The binder covers a patch of β-strands, with the loops and helices beside them, on a plasmid stabilization protein from the Parcubacteria group. The surface mixes aliphatic side chains with arginines and a few acidic residues.

Target sequence: MQVVRHRRFVKQAKKLPIALRLKARERVELLMRDARHPLLNDHPLHSPYDGCRSINITGDYRVVYRKITPDIIELRAIGTHPELYGD

Starting nanobody (VHH): QWQLVESGGGLVQAGGSLRLSCTASGRGIIILLMGWYRQTAGNEREWVAYITSGGRTKYADSVKGRFTISRDNAKNTVYLQMNSLKPEDTAVYYCAAIYRPINSPDPNERFLSWGQGTPVTVSS

Backbone model:
């Protein structure tokens, strides 16, 4: 399983405290090992993120990603639920 | 600073063949993998095949046995040989590359880049 990053994800991640960036890395590594792990709450998204999926990092932070091939994912965005989904 | 350029698309009868080419040109990056995707109107891009810099290949189930991906590392070019074409293969075909910048401070950093697309039409 390989991980690629969208430029938006890189820009958003740089704004976060280092502890949160490290937690996000841990959760992406967990996703690569066990996508069904309950901590991830891995699930598909709808408009405006059709074709993307979400995982939980902390209670309010999420990573938005997309499957590119069966063994490659692209990290597209990171932020709080309101920042990403506008609620 | 660098780009992917596709060629070889066109119109072909069902049962026919086409060969697509994609050349990576420019500097400042290392190509790790190149592949092909396709897209029909109103749908998301669908992965077709990839080849790694080490020569490992993988194919979507819908094209196995009919399509072959290959590469010429000296030319930074990948080819998609499409045989036994069906009307369902009609799409815009996009080349894609996974790469890293040569001077990246993070050696695990990977990015995805797309070509402009080349249309393929398979008539019945």
């Amino acid at each position: 399983m390989q991980v690629v990053r969208h430029r938006r994800f890189v820009k958003q991640a740089k704004k976060l405290p280092i502890a949160l960036r490290l937690k996000a890395r841990e959760r992406v590594e967990l996703l690569m090992r066990d996508a069904r792990h309950p901590l991830l709450n891995d699930h598909p998204l709808h408009s405006p993120y059709d074709g993307c999926r979400s995982i939980n990092i902390t209670g309010d932070y999420r990573v938005v990603y997309r499957k590119i091939t069966p063994d490659i994912i692209e990290l597209r965005a990171i932020g709080t639920h309101p920042e990403l989904y506008g609620d | 600073q660098w780009q992917l350029v596709e060629s070889g698309g066109g119109l072909v009868q069902a049962g026919g063949s086409l060969r697509l080419s994609c050349t990576a040109s420019g500097r400042g990056i290392i190509i790790l993998l190149m592949g092909w995707y396709r897209q029909t109107a109103g749908n998301e891009r669908e992965w077709v095949a990839y080849i790694t810099s080490g020569g490992r290949t993988k194919y979507a189930d819908s094209v196995k046995g009919r399509f072959t991906i290959s590469r010429d590392n000296a030319k930074n070019t990948v080819y998609l040989q499409m045989n036994s074409l069906k009307p369902e293969d009609t799409a815009v075909y996009y080349c894609a590359a996974i790469y890293r910048p040569i001077n990246s401070p993070d050696p695990n950093e990977r990015f995805l880049s797309w070509g402009q697309g080349t249309p393929v039409t398979v008539s019945s």

All structures and binding effects here are computed, and none has been tested by experiment. Residues are numbered sequentially along each chain, without an antibody numbering scheme.

At the start, the binder's framework and CDR2 meet the target's Ile68 to Asp71 stretch, while CDR3 reaches target Val4, Arg5, Arg7, Val10, Ile68 and Ile72. Each step makes swaps in the template, meaning the best design so far.

Step 1 makes D106E and F111E in CDR3, and predicted affinity decreases sharply. Binder Asp106 has no stable contact, whereas Phe111 rests against target Arg7 and Val10. The variant cannot be placed reliably on the target. Putting a charge in place of the nonpolar ring is the likelier cause, though the swaps are not separated.

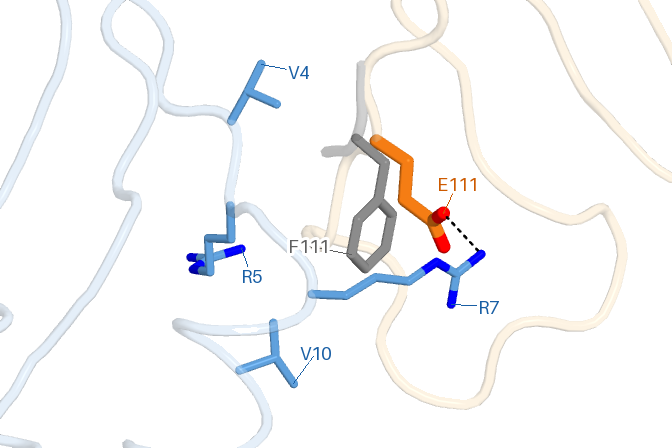
F111E beside target Val4, Arg5, Arg7 and Val10, with the old side chain gray, the new one orange and target residues blue. Only one of the repeated predictions is pictured each time, with dashes for its possible hydrogen bonds; some don't hold up in repeat predictions, and the text doesn't count them.

Step 2, Y99G with N108D, ranks worse. In the template, Tyr99 hydrogen-bonds to target Arg7, and Asn108 only grazes target Arg5. The variant's binding mode is uncertain. Glycine cannot supply the tyrosine's hydroxyl and may loosen CDR3, but neither swap can be blamed alone.

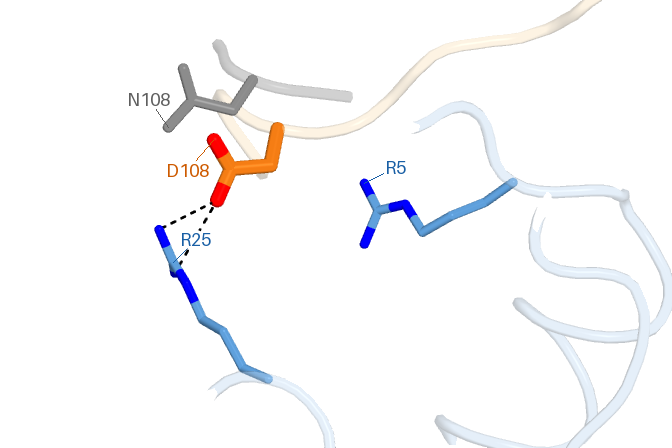
N108D with target Arg5 and Arg25.

Step 3, R110I, leaves predicted affinity about the same. Binder Arg110 lies against target Val4 and pairs its backbone with that of target Arg5. Isoleucine gives up the packing but keeps the hydrogen bond, which needs no particular side chain. New contacts elsewhere bring no net benefit, and the template stays.

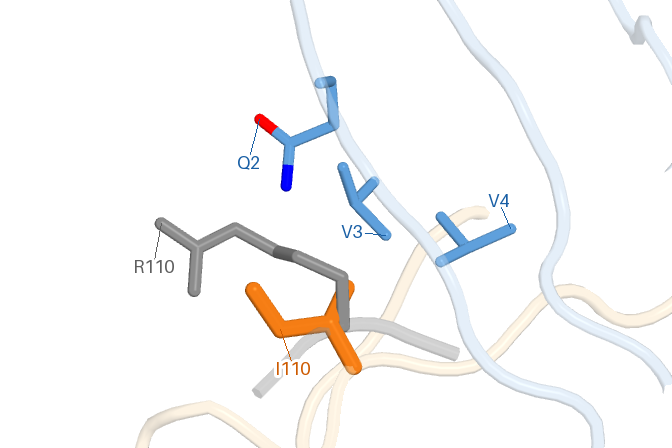
R110I near target Gln2, Val3 and Val4.

Step 4 combines N103G and D106N and is computed to be neutral. Neither CDR3 position holds a lasting contact before or after, which probably explains the tolerance. The swaps are not kept.

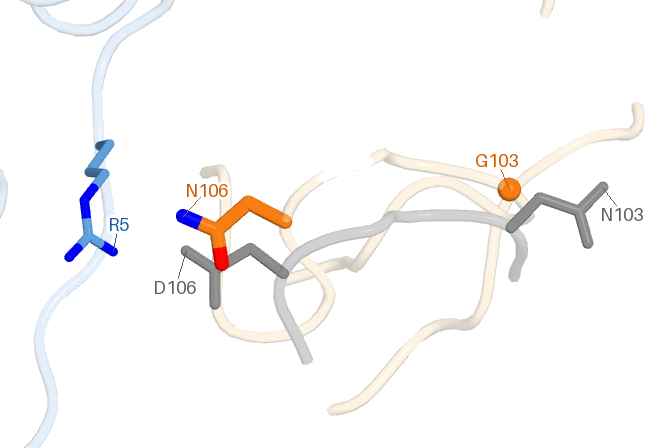
D106N and N103G, shown with target Arg5.

Step 5, F111M, gives a predicted loss. The ring that lies against target Arg7 and Val10 becomes a flexible, unbranched chain, and no dependable complex emerges. Hydrophobicity alone seems insufficient here, so shape or rigidity may matter too.

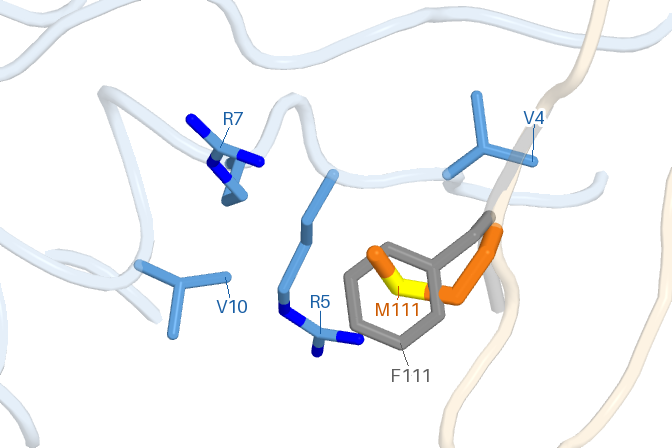
F111M among target Val4, Arg5, Arg7 and Val10.

Step 6 brings L33V, I98H and R110H, and the variant is predicted to bind more weakly. In the template, CDR1 Leu33 brushes target Gln2 and Ile72, Ile98 sits against target Val4 and Ile72, and Arg110 also covers Val4. The new arrangement is unresolved. A polar histidine at 98 may suit those aliphatic partners poorly, although the other swaps could contribute.

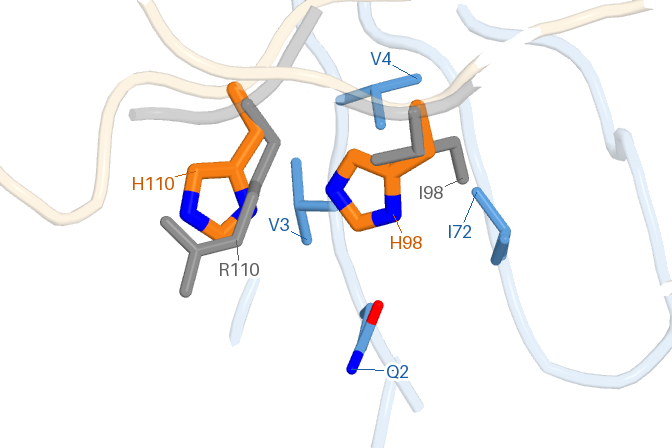
I98H and R110H with target Gln2, Val3, Val4 and Ile72.

Step 7, R110L, ranks level with the template and is not kept. Leucine preserves both the packing against target Val4 and the backbone bond to target Arg5, and binder Asn108 adds a backbone hydrogen bond to that arginine. Together with step 3, this suggests that the charge at 110 is dispensable.

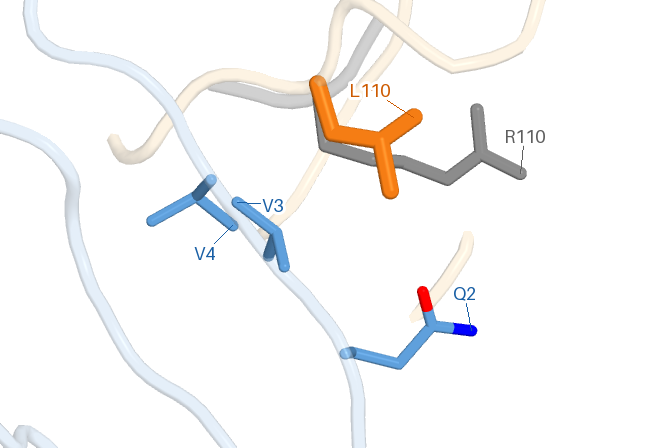
R110L beside target Gln2, Val3 and Val4.

Step 8 introduces P105D, E109W and R110P, and predicted affinity increases. Binder Glu109 hardly reaches target Arg5 and Val10. Tryptophan instead nestles among target Val3, Arg5, Arg25, Val28 and Leu75 and makes a backbone hydrogen bond to Arg5. Its broad ring suits aliphatic groups and arginine side chains alike.

Binder Pro110 keeps the backbone bond to target Arg5 but leaves Val4, and position 105 stays out of contact. Elsewhere, binder Asp106 gains a salt bridge to target Arg5 and Ile98 reaches target Gln2, while Tyr99 loses its bond to target Arg7. The contacts point to tryptophan, but this step does not isolate it. All three swaps enter the template.

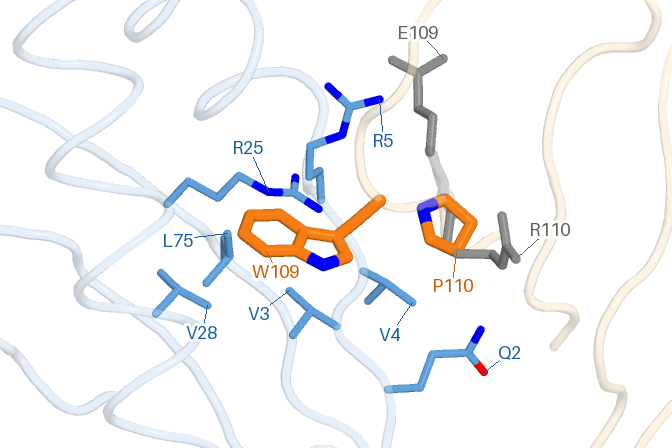
E109W and R110P with target Val3, Val4, Arg5, Arg25, Val28 and Leu75.

Step 9, L112D, is computed to be strongly unfavorable. Binder Leu112 covers target Val4 and Ile68, and with aspartate the binder finds no convincing placement. Burying a carboxylate against these nonpolar residues probably costs it water without offering a compensating partner.

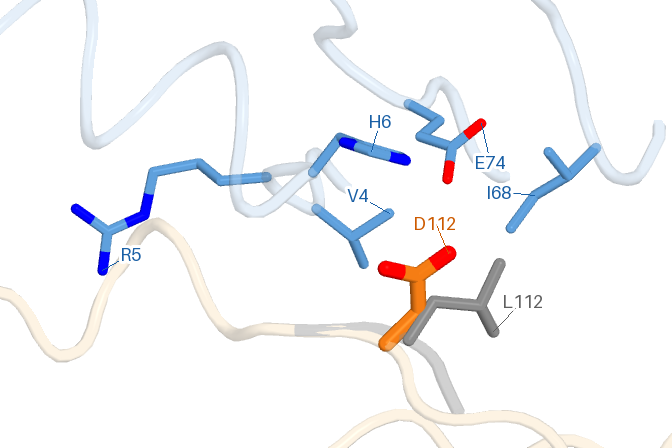
L112D near target Val4, Arg5, Ile68 and Glu74.

Step 10 pairs N108D with L112V for a predicted gain. Binder Asn108 hydrogen-bonds to target Arg25, whereas aspartate lies against target Arg5 and forms salt bridges with both arginines. At 112, the shorter valine keeps target Val4, trades Ile68 for Glu74 and pairs its backbone with Arg5, in keeping with valine's preference for strand geometry.

The framework contacts shift too. Binder Tyr37 hydrogen-bonds to target Thr69, Glu44 meets target Gly51, and Arg45 comes near the like-charged target Arg66. Binder Lys58 loses its salt bridge to target Asp71, and Ile98 leaves target Gln2. Both swaps are carried forward. N108D also appears in step 2, so the loss there may reflect Y99G or the different template.

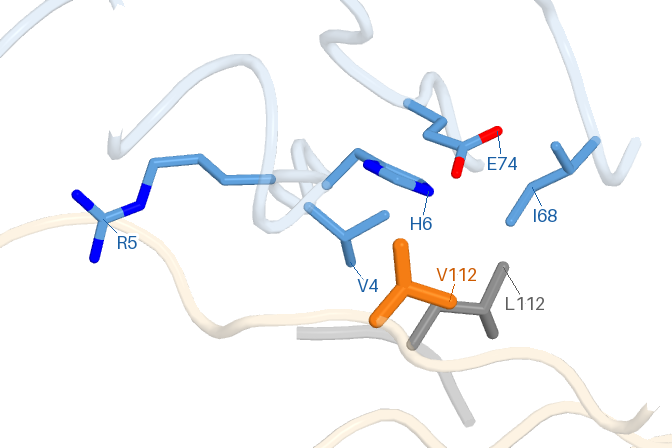
L112V with target Val4, Arg5, His6, Ile68 and Glu74.

In step 11, D108A lowers predicted affinity. Alanine scarcely reaches target Arg5 and Arg25, so the aspartate's salt bridges vanish, as does the one from binder Asp106 to Arg5. This single swap supports the value of a negative charge beside these arginines.

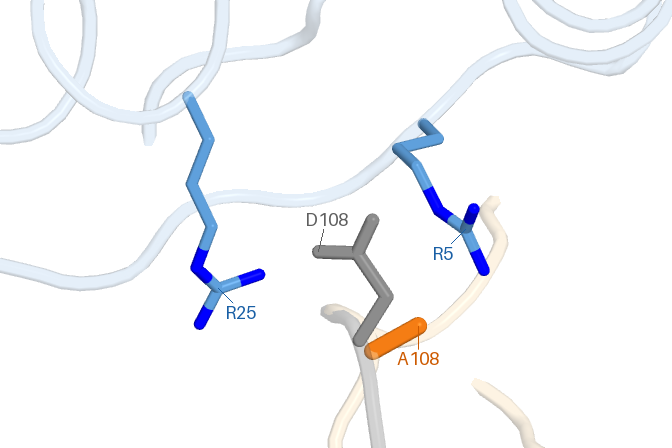
D108A beside target Arg5 and Arg25.

Step 12 restores two starting residues through W109E and V112L and ranks far worse. Glutamate retains the backbone bond to target Arg5 but none of the tryptophan's packing. Leucine returns to target Ile68, giving up Val4, Glu74 and the backbone pairing with Arg5. Binder Tyr50 and Lys58 regain their bonds to target Asp71, while the framework contacts from step 10 disappear. The recovered CDR2 bonds apparently cannot offset what is lost.

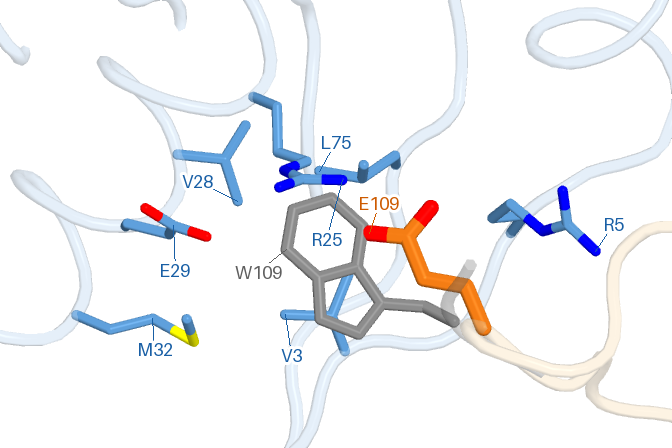
W109E among target Val3, Arg5, Arg25, Val28, Glu29 and Leu75.

Step 13, with L33N, I98L and P110N, produces a large predicted loss. In the template, Leu33 skims target Ile72, Ile98 contacts target Val4 and Ile72, and Pro110 bonds to the backbone of target Arg5. The variant's contacts are too uncertain to explain the result. Altered branching at 98 and a looser loop without proline are both possibilities.

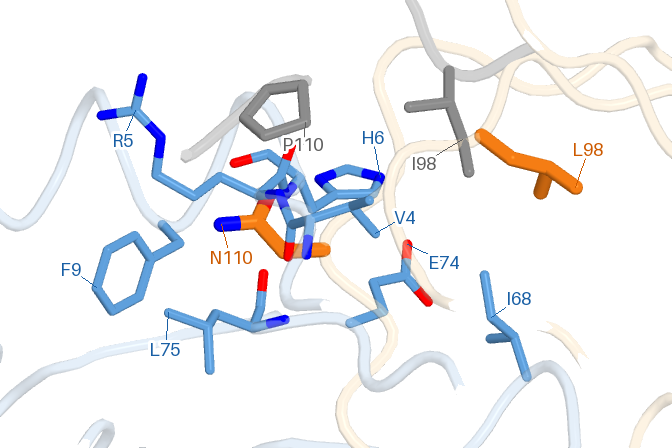
P110N and I98L overlaid on the template's pose, with target Val4, Arg5, His6, Ile68 and Glu74.

Step 14 makes W109E alone, and the variant is predicted to bind far more weakly. The ring spanning target Val3, Arg5, Arg25, Val28, Glu29 and Leu75 is gone, and no trustworthy complex remains. This isolates binder Trp109 as a major contributor. Despite the nearby arginines, the site appears to favor a large nonpolar surface over a negative charge.

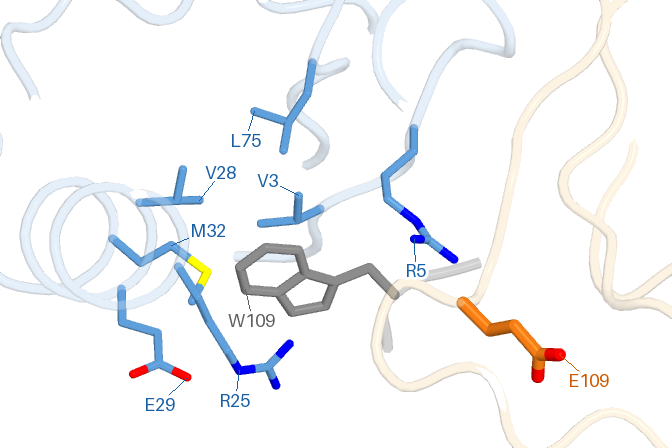
W109E overlaid on the template's pose, with target Val3, Arg5, Arg25, Val28 and Leu75.

Step 15 applies L33P, Y50Q and D108Y, and predicted affinity decreases greatly. Binder Tyr108 leans on target Arg25 and Glu29 and hydrogen-bonds to the latter, but the aspartate's salt bridges are gone. Gln50 loses the tyrosine's packing against target Thr69, and Pro33 loses a marginal contact with target Ile72.

Binder Lys58 regains target Asp71, but Ile98 no longer packs against target Ile72, nor Trp114 against target Glu74, and Tyr37 trades its bond to target Thr69 for packing. Lost charge pairing would agree with step 11, though the other swaps may share the blame.

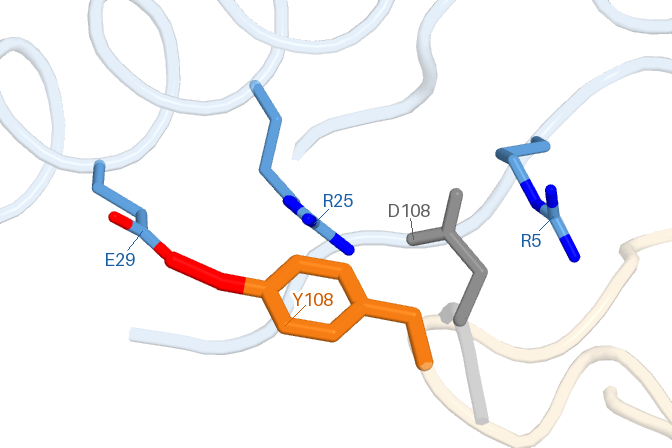
D108Y with target Arg5, Arg25 and Glu29.

Step 16 combines W109L, F111V and V112Q and is computed to be highly unfavorable. It shrinks the tryptophan anchor, removes the ring lying on target Val10, and puts a polar group where valine meets target Val4 and Glu74. No reliable binding mode results, and the individual costs cannot be separated.

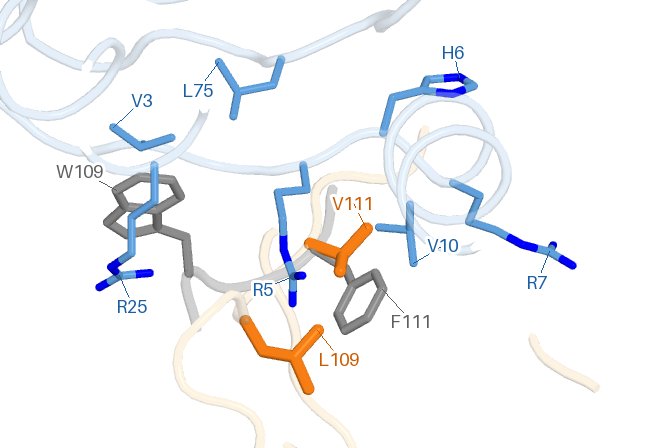
W109L and F111V overlaid on the template's pose, with target Val3, Arg5, Arg7, Val10, Arg25 and Leu75.

Step 17, F111I, ranks better and is kept. In this template Phe111 contacts only target Val10, whereas isoleucine meets both Val10 and Arg5, although binder Ile98 loses target Ile72. A compact, β-branched side chain may fit here better than a ring or the flexible methionine of step 5, which belongs to an earlier template. Valine is also β-branched, but its companion swaps in step 16 obscure its effect.

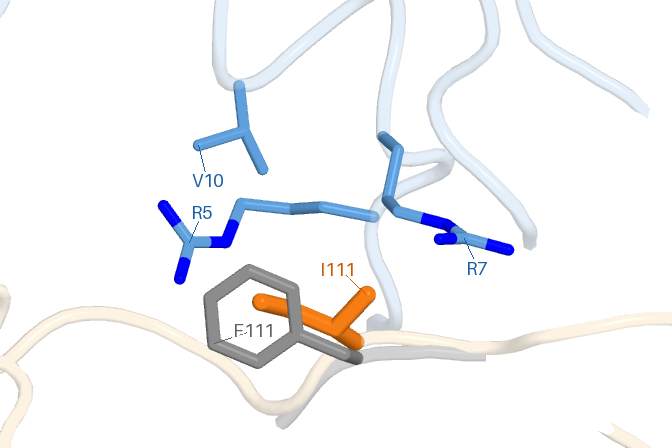
F111I beside target Arg5, Arg7 and Val10.

The best design overall is the product of step 17, carrying P105D, N108D, E109W, R110P, F111I and L112V. It ranks far better than the start, and its interface is modeled with confidence.

Final sequence: QWQLVESGGGLVQAGGSLRLSCTASGRGIIILLMGWYRQTAGNEREWVAYITSGGRTKYADSVKGRFTISRDNAKNTVYLQMNSLKPEDTAVYYCAAIYRPINSDDPDWPIVSWGQGTPVTVSS

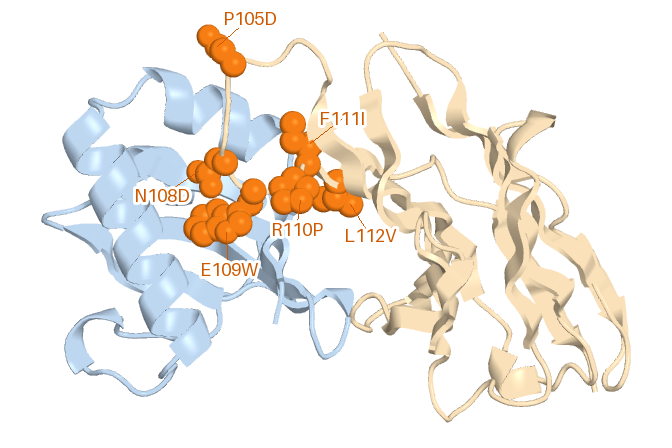
The final complex, with the target pale blue, the binder pale orange and side chains that differ from the start as orange spheres.

Against this target, the predictions favor a CDR3 whose backbone bonds to target Arg5, with binder positions 108 to 112 carrying the interface. The clearest preferences are tryptophan at 109 for the patch around target Val3, Val28 and Leu75, aspartate at 108 beside target Arg5 and Arg25, and isoleucine at 111 against target Val10. Position 112 does best with a nonpolar residue such as valine, while 110 accepts several side chains that keep its backbone bond. In support, binder Asp106 pairs with target Arg5, Ile98 covers target Val4, and Tyr37, Trp47, Tyr50 and Trp114 cover the target's Ile68 to Glu74 region, though none of these is tested alone.

The predictions disfavor acidic residues at 109 and 112, and probably at 111, as well as methionine at 111 and removal of the charge at 108. Negative charge appears to help where it meets the target's arginines without displacing nonpolar packing.